The target is a DUF3015 domain-containing protein from Hyphomonadaceae.

Target sequence: MCLLAVASCEQETSERHSSAGINETQIRLIANDLAVEKGMNLLCEANGEDNLSTFMEELRHSGISKEVRESIAADSVVMMNKISTEEPEYICTPEMFESSAIRVAEARKKWDEMRGITQ

Starting minibinder sequence: MSKIKFLKKLVKEIKKLFEIIYKDDDDDDEEEKFILFFKFIDKRGGNPFLGGLLYKVAKKLLQ

The predicted pose of the binder on its target:
Amino acid sequence: MCLLAVASCEQETSERHSSAGINETQIRLIANDLAVEKGMNLLCEANGEDNLSTFMEELRHSGISKEVRESIAADSVVMMNKISTEEPEYICTPEMFESSAIRVAEARKKWDEMRGITQ
Amino acid sequence: MSKIKFLKKLVKEIKKLFEIIYKDDDDDDEEEKFILFFKFIDKRGGNPFLGGLLYKVAKKLLQ
Repeated sequence: MCLLAVASCEQETSERHSSAGINETQIRLIANDLAVEKGMNLLCEANGEDNLSTFMEELRHSGISKEVRESIAADSVVMMNKISTEEPEYICTPEMFESSAIRVAEARKKWDEMRGITQ
Repeated sequence: MSKIKFLKKLVKEIKKLFEIIYKDDDDDDEEEKFILFFKFIDKRGGNPFLGGLLYKVAKKLLQ
């Protein structure tokens, strides 16, 4: 009696990294939100904080390789330029800045958690 | 905002990022690294002339 032939179809195949480690994918997602913020500030001529530059300094002090930091900076420039091609009337609204502020706050919190800093 | 005004602002931000990345480096190949950074932007962006345009604006601002 061998009834195990189809049991292999129930296999869990997905592996996920723990949430505790600093990894490149998460750093890039954080940088993307900060680059969007900066692009909006440039497009809308707003006097917002420069969270992207602050983050890039923090990456340097956190031992992130120059090659990764270069690519993140280049991707950030691409995103800022992409934002600049949008219509200001769609981007430069209180609703868009509120949405961006929420994403930026979440990104900064995630970054602090990755570095073991409680906010 | 005019296209040129925006590009000048973007170049200033690129310069800021470049300085952060290369803050600890020696100065002897800084211009070559600056040019390569703009070429890297073109490679990453899928817009093959963005970095070249930004570099031309940057040279003008540095003079």

Every structure and binding effect described here is predicted by computation, not measured.

## Step 1: M1V and K9F

Q: What happens with M1V at the binder's tip and K9F in its first helix?

A: The pair is predicted to be harmless but no help, so the starting design remains the incumbent. Binder Val1 gains contact with target Leu43 and Glu45, while position 9 trades its salt bridge to target Glu45 for contact with Leu42. The added packing may simply offset the lost charge pair.

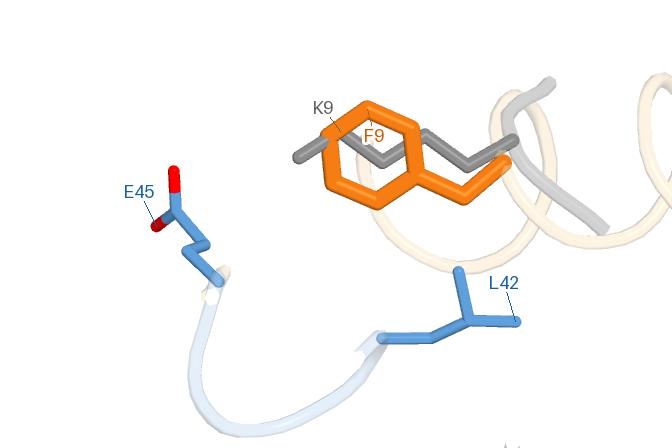
K9F, with the old side chain in gray, the new one in orange, and target Leu42 and Glu45 in blue. The close-ups each come from a single predicted structure, whose polar contacts are dashed; a bond that most other predictions lack is treated as absent in the text.

## Step 2: R44Y

Q: How does R44Y, in the second helix, fare?

A: It ranks far worse and is dropped. Binder Arg44 lies against target Ala74 and forms a salt bridge with Asp75, despite the target's Arg28 nearby. With tyrosine, the binder cannot be placed reliably. The lost charge, the rigid ring or both could be responsible.

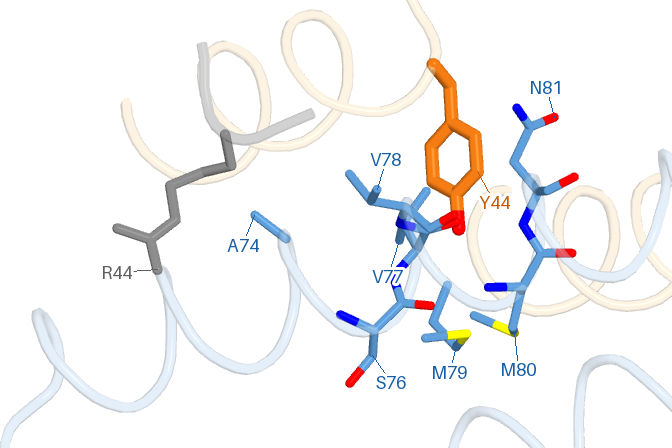
R44Y laid onto the earlier pose, near target Ala74, Val77, Val78 and Asn81.

## Step 3: D24N and R44S

Q: What about R44S, together with D24N in the loop after the first helix?

A: This is a poorer predicted binder, and the incumbent stays. Binder Asn24 gives up the salt bridge to target Arg60, and Ser44 gives up the one to target Asp75, only grazing Val78. Removing these charge pairs probably hurts, though their shares cannot be separated.

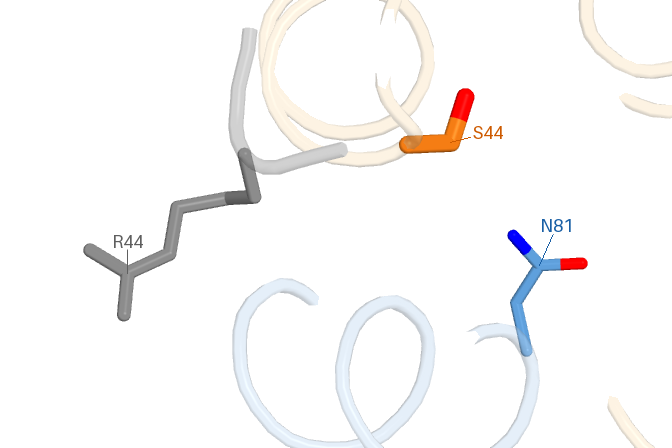
R44S near target Asn81, with the old binder laid onto the new pose.

## Step 4: F6M, I14V and L50M

Q: What comes of the hydrophobic swaps F6M, I14V and L50M?

A: The ranking hardly moves, and none is kept. In the binder's first helix, Met6 holds target Leu42 and Ser84 and adds Leu43, while Val14 still meets target Val77. In its third helix, Met50 reaches target Val78 as well as Asn81. These sites seem to tolerate different nonpolar shapes.

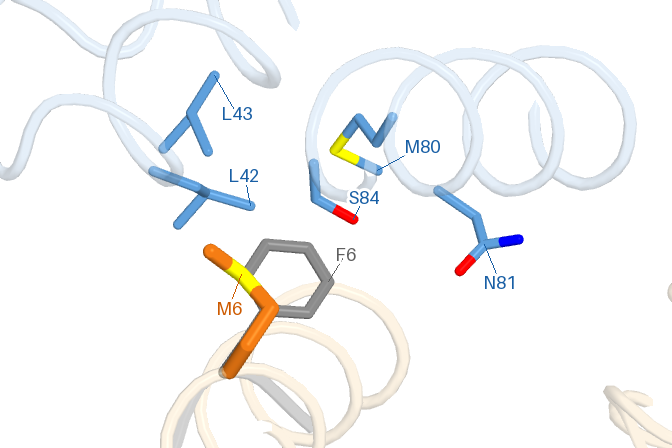
F6M beside target Leu42, Leu43 and Ser84.

## Step 5: F6I, I20K and R44Q

Q: Where do F6I, I20K and R44Q leave the design?

A: It ranks worse and is set aside. Binder Ile6 only skims the target patch that phenylalanine covered. Binder Lys20 gains a salt bridge to target Glu57 but leaves Ser53, and binder Gln44 holds target Asp75 by a hydrogen bond in place of a salt bridge. The new charge pair apparently cannot cover the losses.

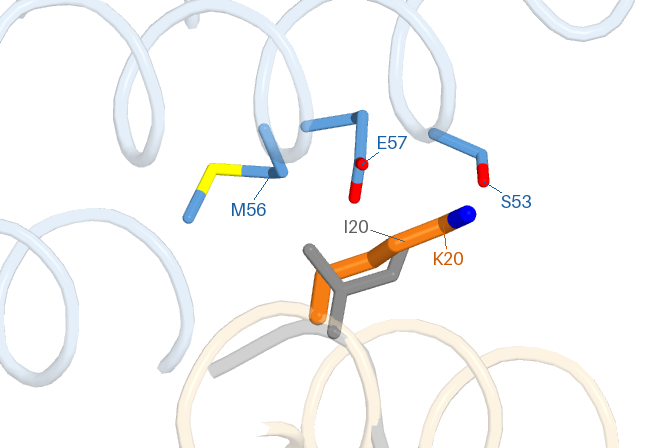
I20K with target Ser53, Met56 and Glu57.

## Step 6: L17R and K23Y

Q: What follows from L17R in the first helix and K23Y in the loop?

A: The pair is predicted to be very harmful and is discarded. In the incumbent, Leu17 sits among target Leu52, Met56 and Ala73, and Lys23 pairs with target Glu57. The variant yields no trustworthy complex. Burying a charge in that nonpolar patch is a likely cause, but K23Y may contribute.

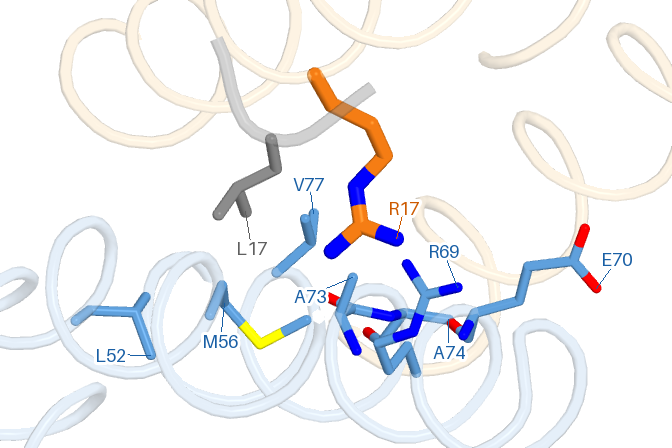
L17R laid onto the earlier pose, among target Leu52, Met56 and Ala73.

## Step 7: M1A, F40D and L50I

Q: How do M1A, F40D and L50I compare with the incumbent?

A: They rank about level and are not adopted. Binder Ala1 has no lasting contact, and Ile50 just brushes target Asn81. Binder Asp40 loses the ring's contacts with target Glu70, Ser71 and Ala74, and puts a negative charge near that glutamate. Tolerating this suggests that the ring contributes little overall.

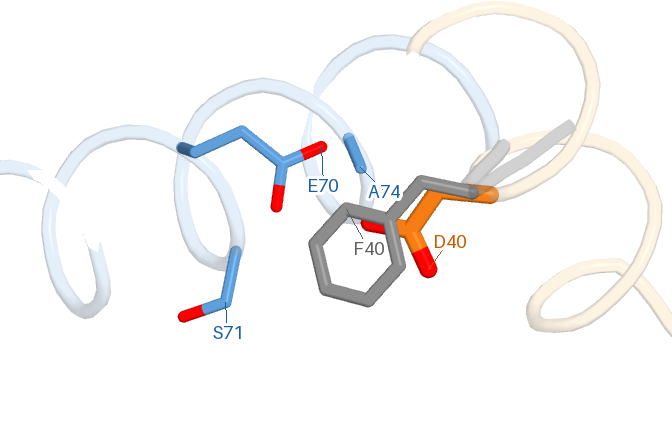
F40D facing target Glu70, Ser71 and Ala74.

## Step 8: D25Y and I41V

Q: What is the effect of D25Y in the loop with I41V in the second helix?

A: The result is a poorer predicted binder, so neither stays. Binder Tyr25 loses the salt bridge to target Lys66 and finds no replacement. Binder Val41 still meets target Ala74 and Val77, with a smaller side chain. The distant salt bridges to target Glu45 also disappear, leaving several possible causes.

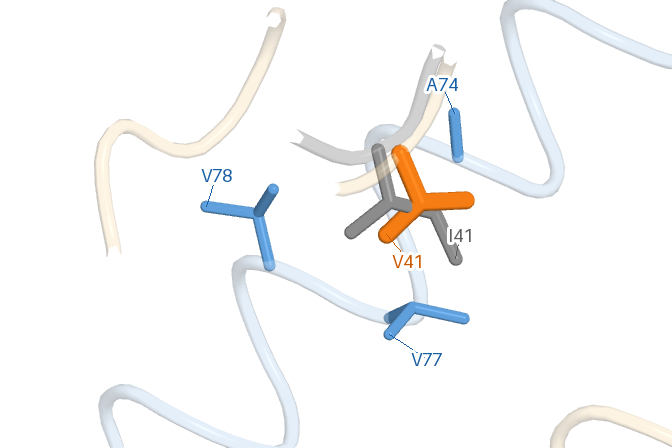
I41V against target Ala74, Val77 and Val78.

## Step 9: I20H and R44W

Q: What happens when I20H and R44W bring in rings?

A: The design ranks far worse and is rejected. Its position on the target is too uncertain to read contacts from. The swaps remove binder Ile20, which rests on target Ser53, Met56 and Glu57, and the charge that pairs with target Asp75. Every variant lacking binder Arg44 has ranked lower, which points to that charge as important.

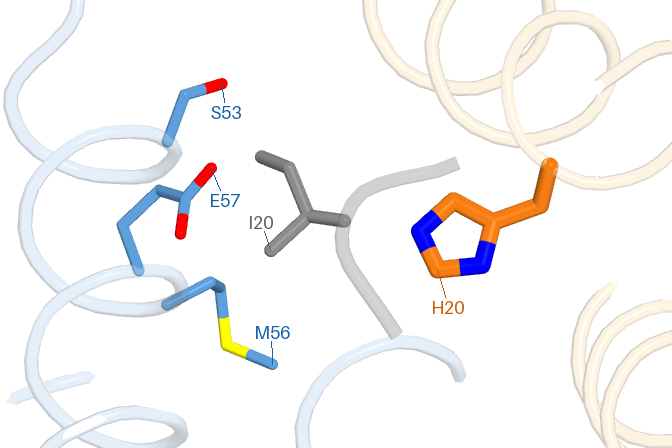
I20H laid onto the earlier pose, by target Ser53, Met56 and Glu57.

## Step 10: E13V and L17F

Q: How does the first helix take E13V and L17F?

A: They make a much poorer predicted binder and are dropped. No dependable arrangement emerges. Valine cannot reproduce binder Glu13's salt bridge to target Lys38, and phenylalanine may crowd the space beside target Leu52 and Met56. Either could explain the fall.

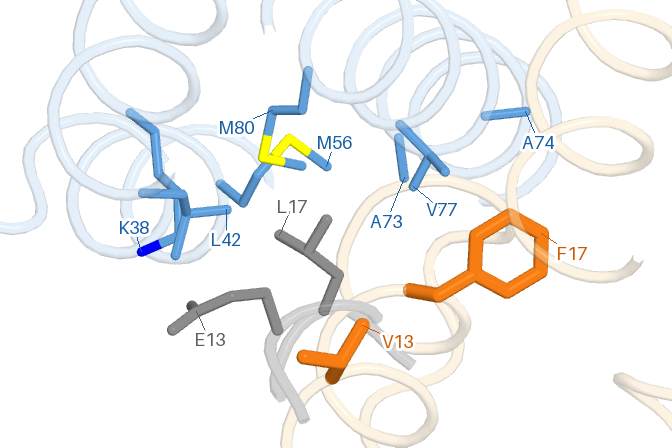
L17F and E13V laid onto the earlier pose, with target Lys38, Leu42, Met56 and Ala73.

## Step 11: Y22W, D25N and I41V

Q: What do the conservative swaps Y22W, D25N and I41V do?

A: Together they are predicted to be harmful, and the incumbent holds. Binder Trp22 stays against target Lys66 and Glu70 but loses tyrosine's hydrogen bond to the latter. Binder Asn25 reduces the salt bridge with target Lys66 to a hydrogen bond, and Val41 keeps its partners. As in step 8, I41V accompanies the loss of binder Asp25, so neither can be blamed alone.

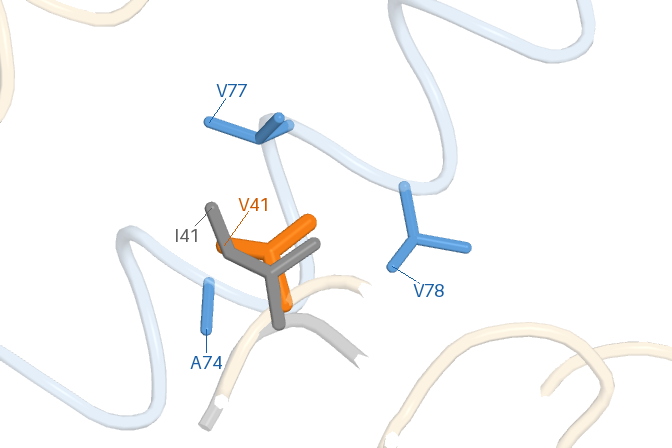
I41V next to target Ala74, Val77 and Val78.

## Step 12: F37L

Q: What does F37L do by itself in the second helix?

A: It ranks worse, so phenylalanine stays. Binder Phe37 covers target Ala73 and Ala74, whereas leucine makes only glancing contact with target Glu70. Alanines leave a low, flat surface on a helix, and the broad ring probably fills the space above it better.

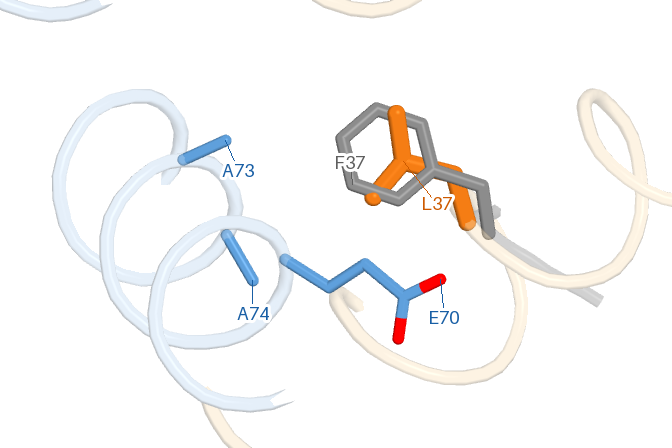
F37L opposite target Glu70, Ala73 and Ala74.

## Step 13: I21L and K23V

Q: What about I21L and K23V, where the first helix meets the loop?

A: This is a better predicted binder and becomes the incumbent. Binder Leu21 shifts from target Lys66 toward Ala73, staying by Arg69 and Glu70. Binder Val23 loses lysine's salt bridge to target Glu57, but keeps contact with Arg60 without setting a positive charge beside it. Relief of that repulsion may help, though neither swap is tested alone.

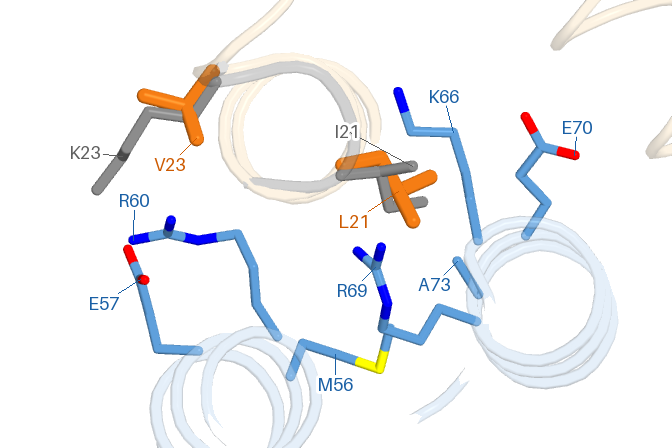
I21L and K23V with target Glu57, Arg60, Lys66, Arg69, Glu70 and Ala73.

## Step 14: F40V

Q: How does the new incumbent respond to F40V?

A: The swap is predicted to be helpful and is carried forward. Binder Val40 retains only target Glu70 from the ring's contacts, but binder Phe37 now reaches that glutamate too, and binder Arg44 settles against target Asp75. A smaller residue may let its neighbours sit closer. Aspartate in step 7 was also small, but its charge may have cancelled the benefit.

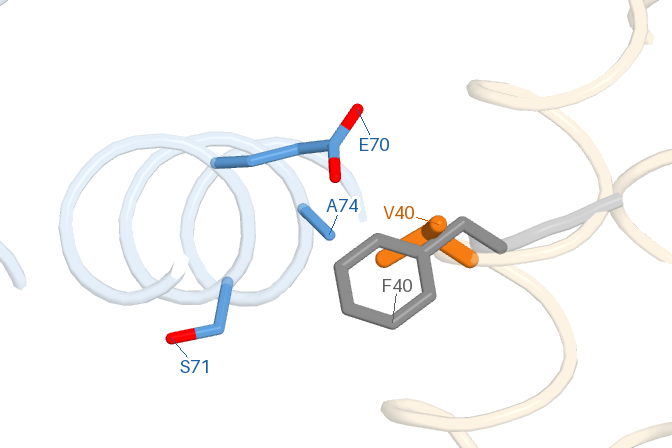
F40V beside target Glu70, Ser71 and Ala74.

## Step 15: F18V

Q: What does the same exchange do in the first helix, as F18V?

A: It is predicted to be harmless, with no gain, and is not kept. Neither residue makes lasting contact with the target. Other contacts shift, including loss of the salt bridge from binder Asp24 to target Arg60, which hints that this pair is dispensable here.

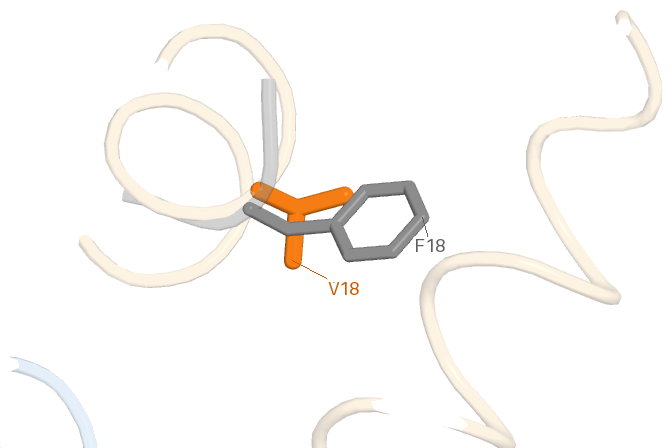
F18V, with no target residue close enough to draw.

## Step 16: V57A

Q: And V57A, in the third helix?

A: It ranks about the same, leaving the incumbent in place. Position 57 is off the interface with either side chain. The salt bridge from binder Lys9 to target Glu45 disappears at no evident cost, suggesting that it carries little weight.

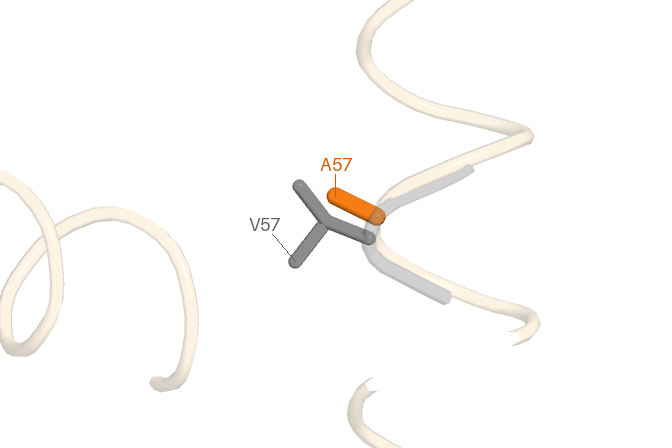
V57A, with no target residue near enough to show.

## Step 17: K9A, L21I and G45S

Q: What results from combining K9A, L21I and G45S?

A: The design ranks better and takes over as incumbent. Binder Ala9 drops the bridge to target Glu45 and scarcely reaches Leu42, while the restored Ile21 lies against target Lys66 and Glu70. In the second helix, Ser45 makes fuller contact with target Val78 than glycine did. That contact may help, as may the greater helix preference of alanine and serine over the residues they replace, but the credit belongs to the group.

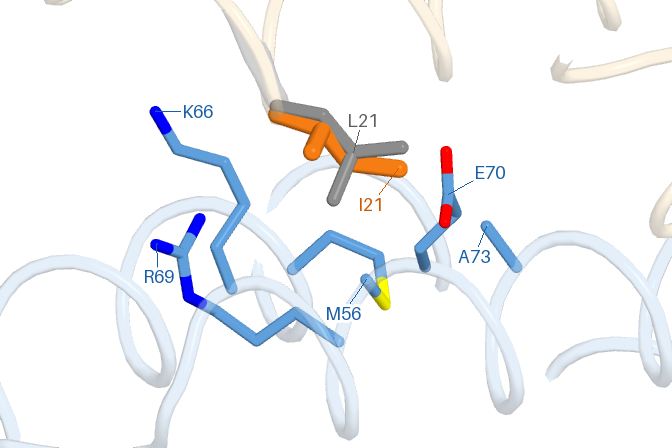
L21I among target Lys66, Arg69, Glu70 and Ala73.

## Step 18: A9K, I14A and I21L

Q: What if A9K and I21L restore earlier residues, alongside I14A?

A: The combination is predicted to be harmful and is left behind. Binder Lys9 meets target Leu42 without regaining its salt bridge, and binder Leu21 returns to target Arg69, Glu70 and Ala73. Binder Ala14 still touches target Val77. The contacts do not explain the decline, though alanine may bury less surface than isoleucine.

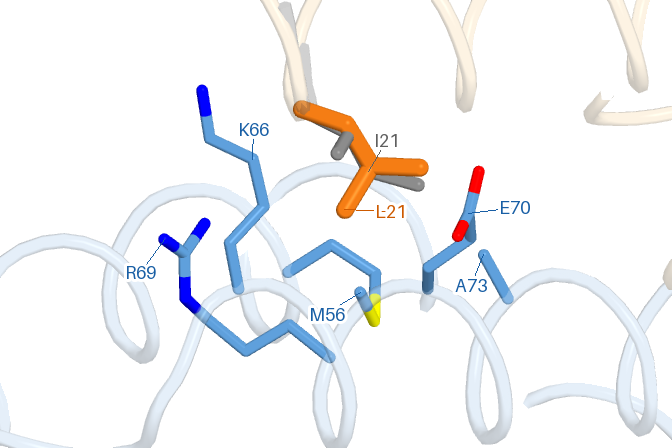
I21L near target Lys66, Arg69, Glu70 and Ala73.

## Step 19: A9L, L10M and I21H

Q: How do A9L, L10M and I21H, all in the first helix, turn out?

A: They rank far worse, and the incumbent stands. Binder Leu9 only grazes target Leu42, which binder Met10 adds to its contacts with target Met80 and Asn81. Binder His21 keeps target Lys66 and Glu70 and gains a hydrogen bond to Arg69. Nothing here clearly accounts for so large a fall, though partly burying a polar ring could be costly.

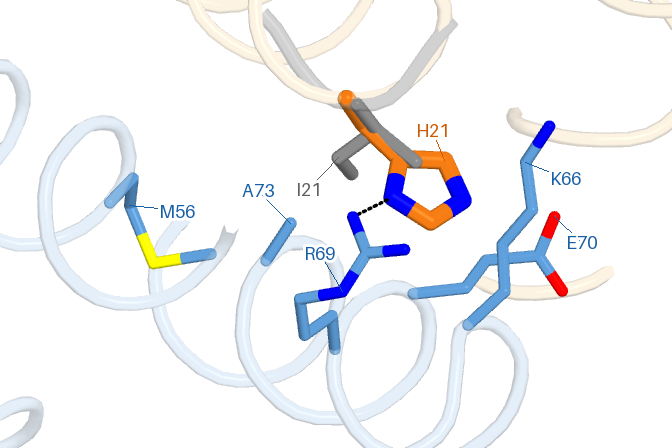
I21H with target Lys66, Arg69 and Glu70.

## The resulting design

The best design is the one from step 17, a far better predicted binder than the start, with a confidently modelled interface. It carries K9A, K23V, F40V and G45S.

Final sequence: MSKIKFLKALVKEIKKLFEIIYVDDDDDDEEEKFILFFKVIDKRSGNPFLGGLLYKVAKKLLQ

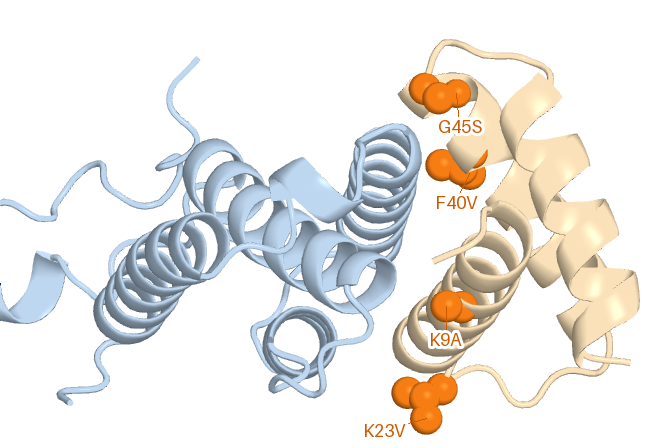
The whole final complex, with the target pale blue, the binder pale orange, and side chains that differ from the start as orange spheres.

## What this target wants

The predictions favor a nonpolar stripe along the binder's first helix, made of Phe6, Leu10, Ile14, Leu17, Ile20 and Ile21, laid across a target surface that includes Leu42, Leu52, Met56, Val77 and Met80. Methionine at 6, valine at 14 and leucine at 21 appear tolerated. On the second helix, they favor a broad ring at 37 over target Ala73 and Ala74, and a small nonpolar residue at 40, each supported by a lone swap. Binder Ile41 and Ser45 continue that surface toward target Val77 and Val78, although their evidence comes from grouped swaps.

Around this core, the predictions favor matched charges. The strongest case is binder Arg44 with target Asp75. Grouped swaps also support binder Glu13 with target Lys38, binder Asp25 with target Lys66, and a neutral residue at 23 beside target Arg60. The salt bridge from binder position 9 seems expendable, and trimming positions 18 or 57, away from the interface, gains nothing.

The changes to avoid are replacing binder Arg44, especially with an aromatic residue, and shrinking Phe37 to leucine. Charge or extra bulk at 17, alanine at 14 and histidine at 21 also warrant caution, since each appears in a poorer predicted binder, though always with other swaps.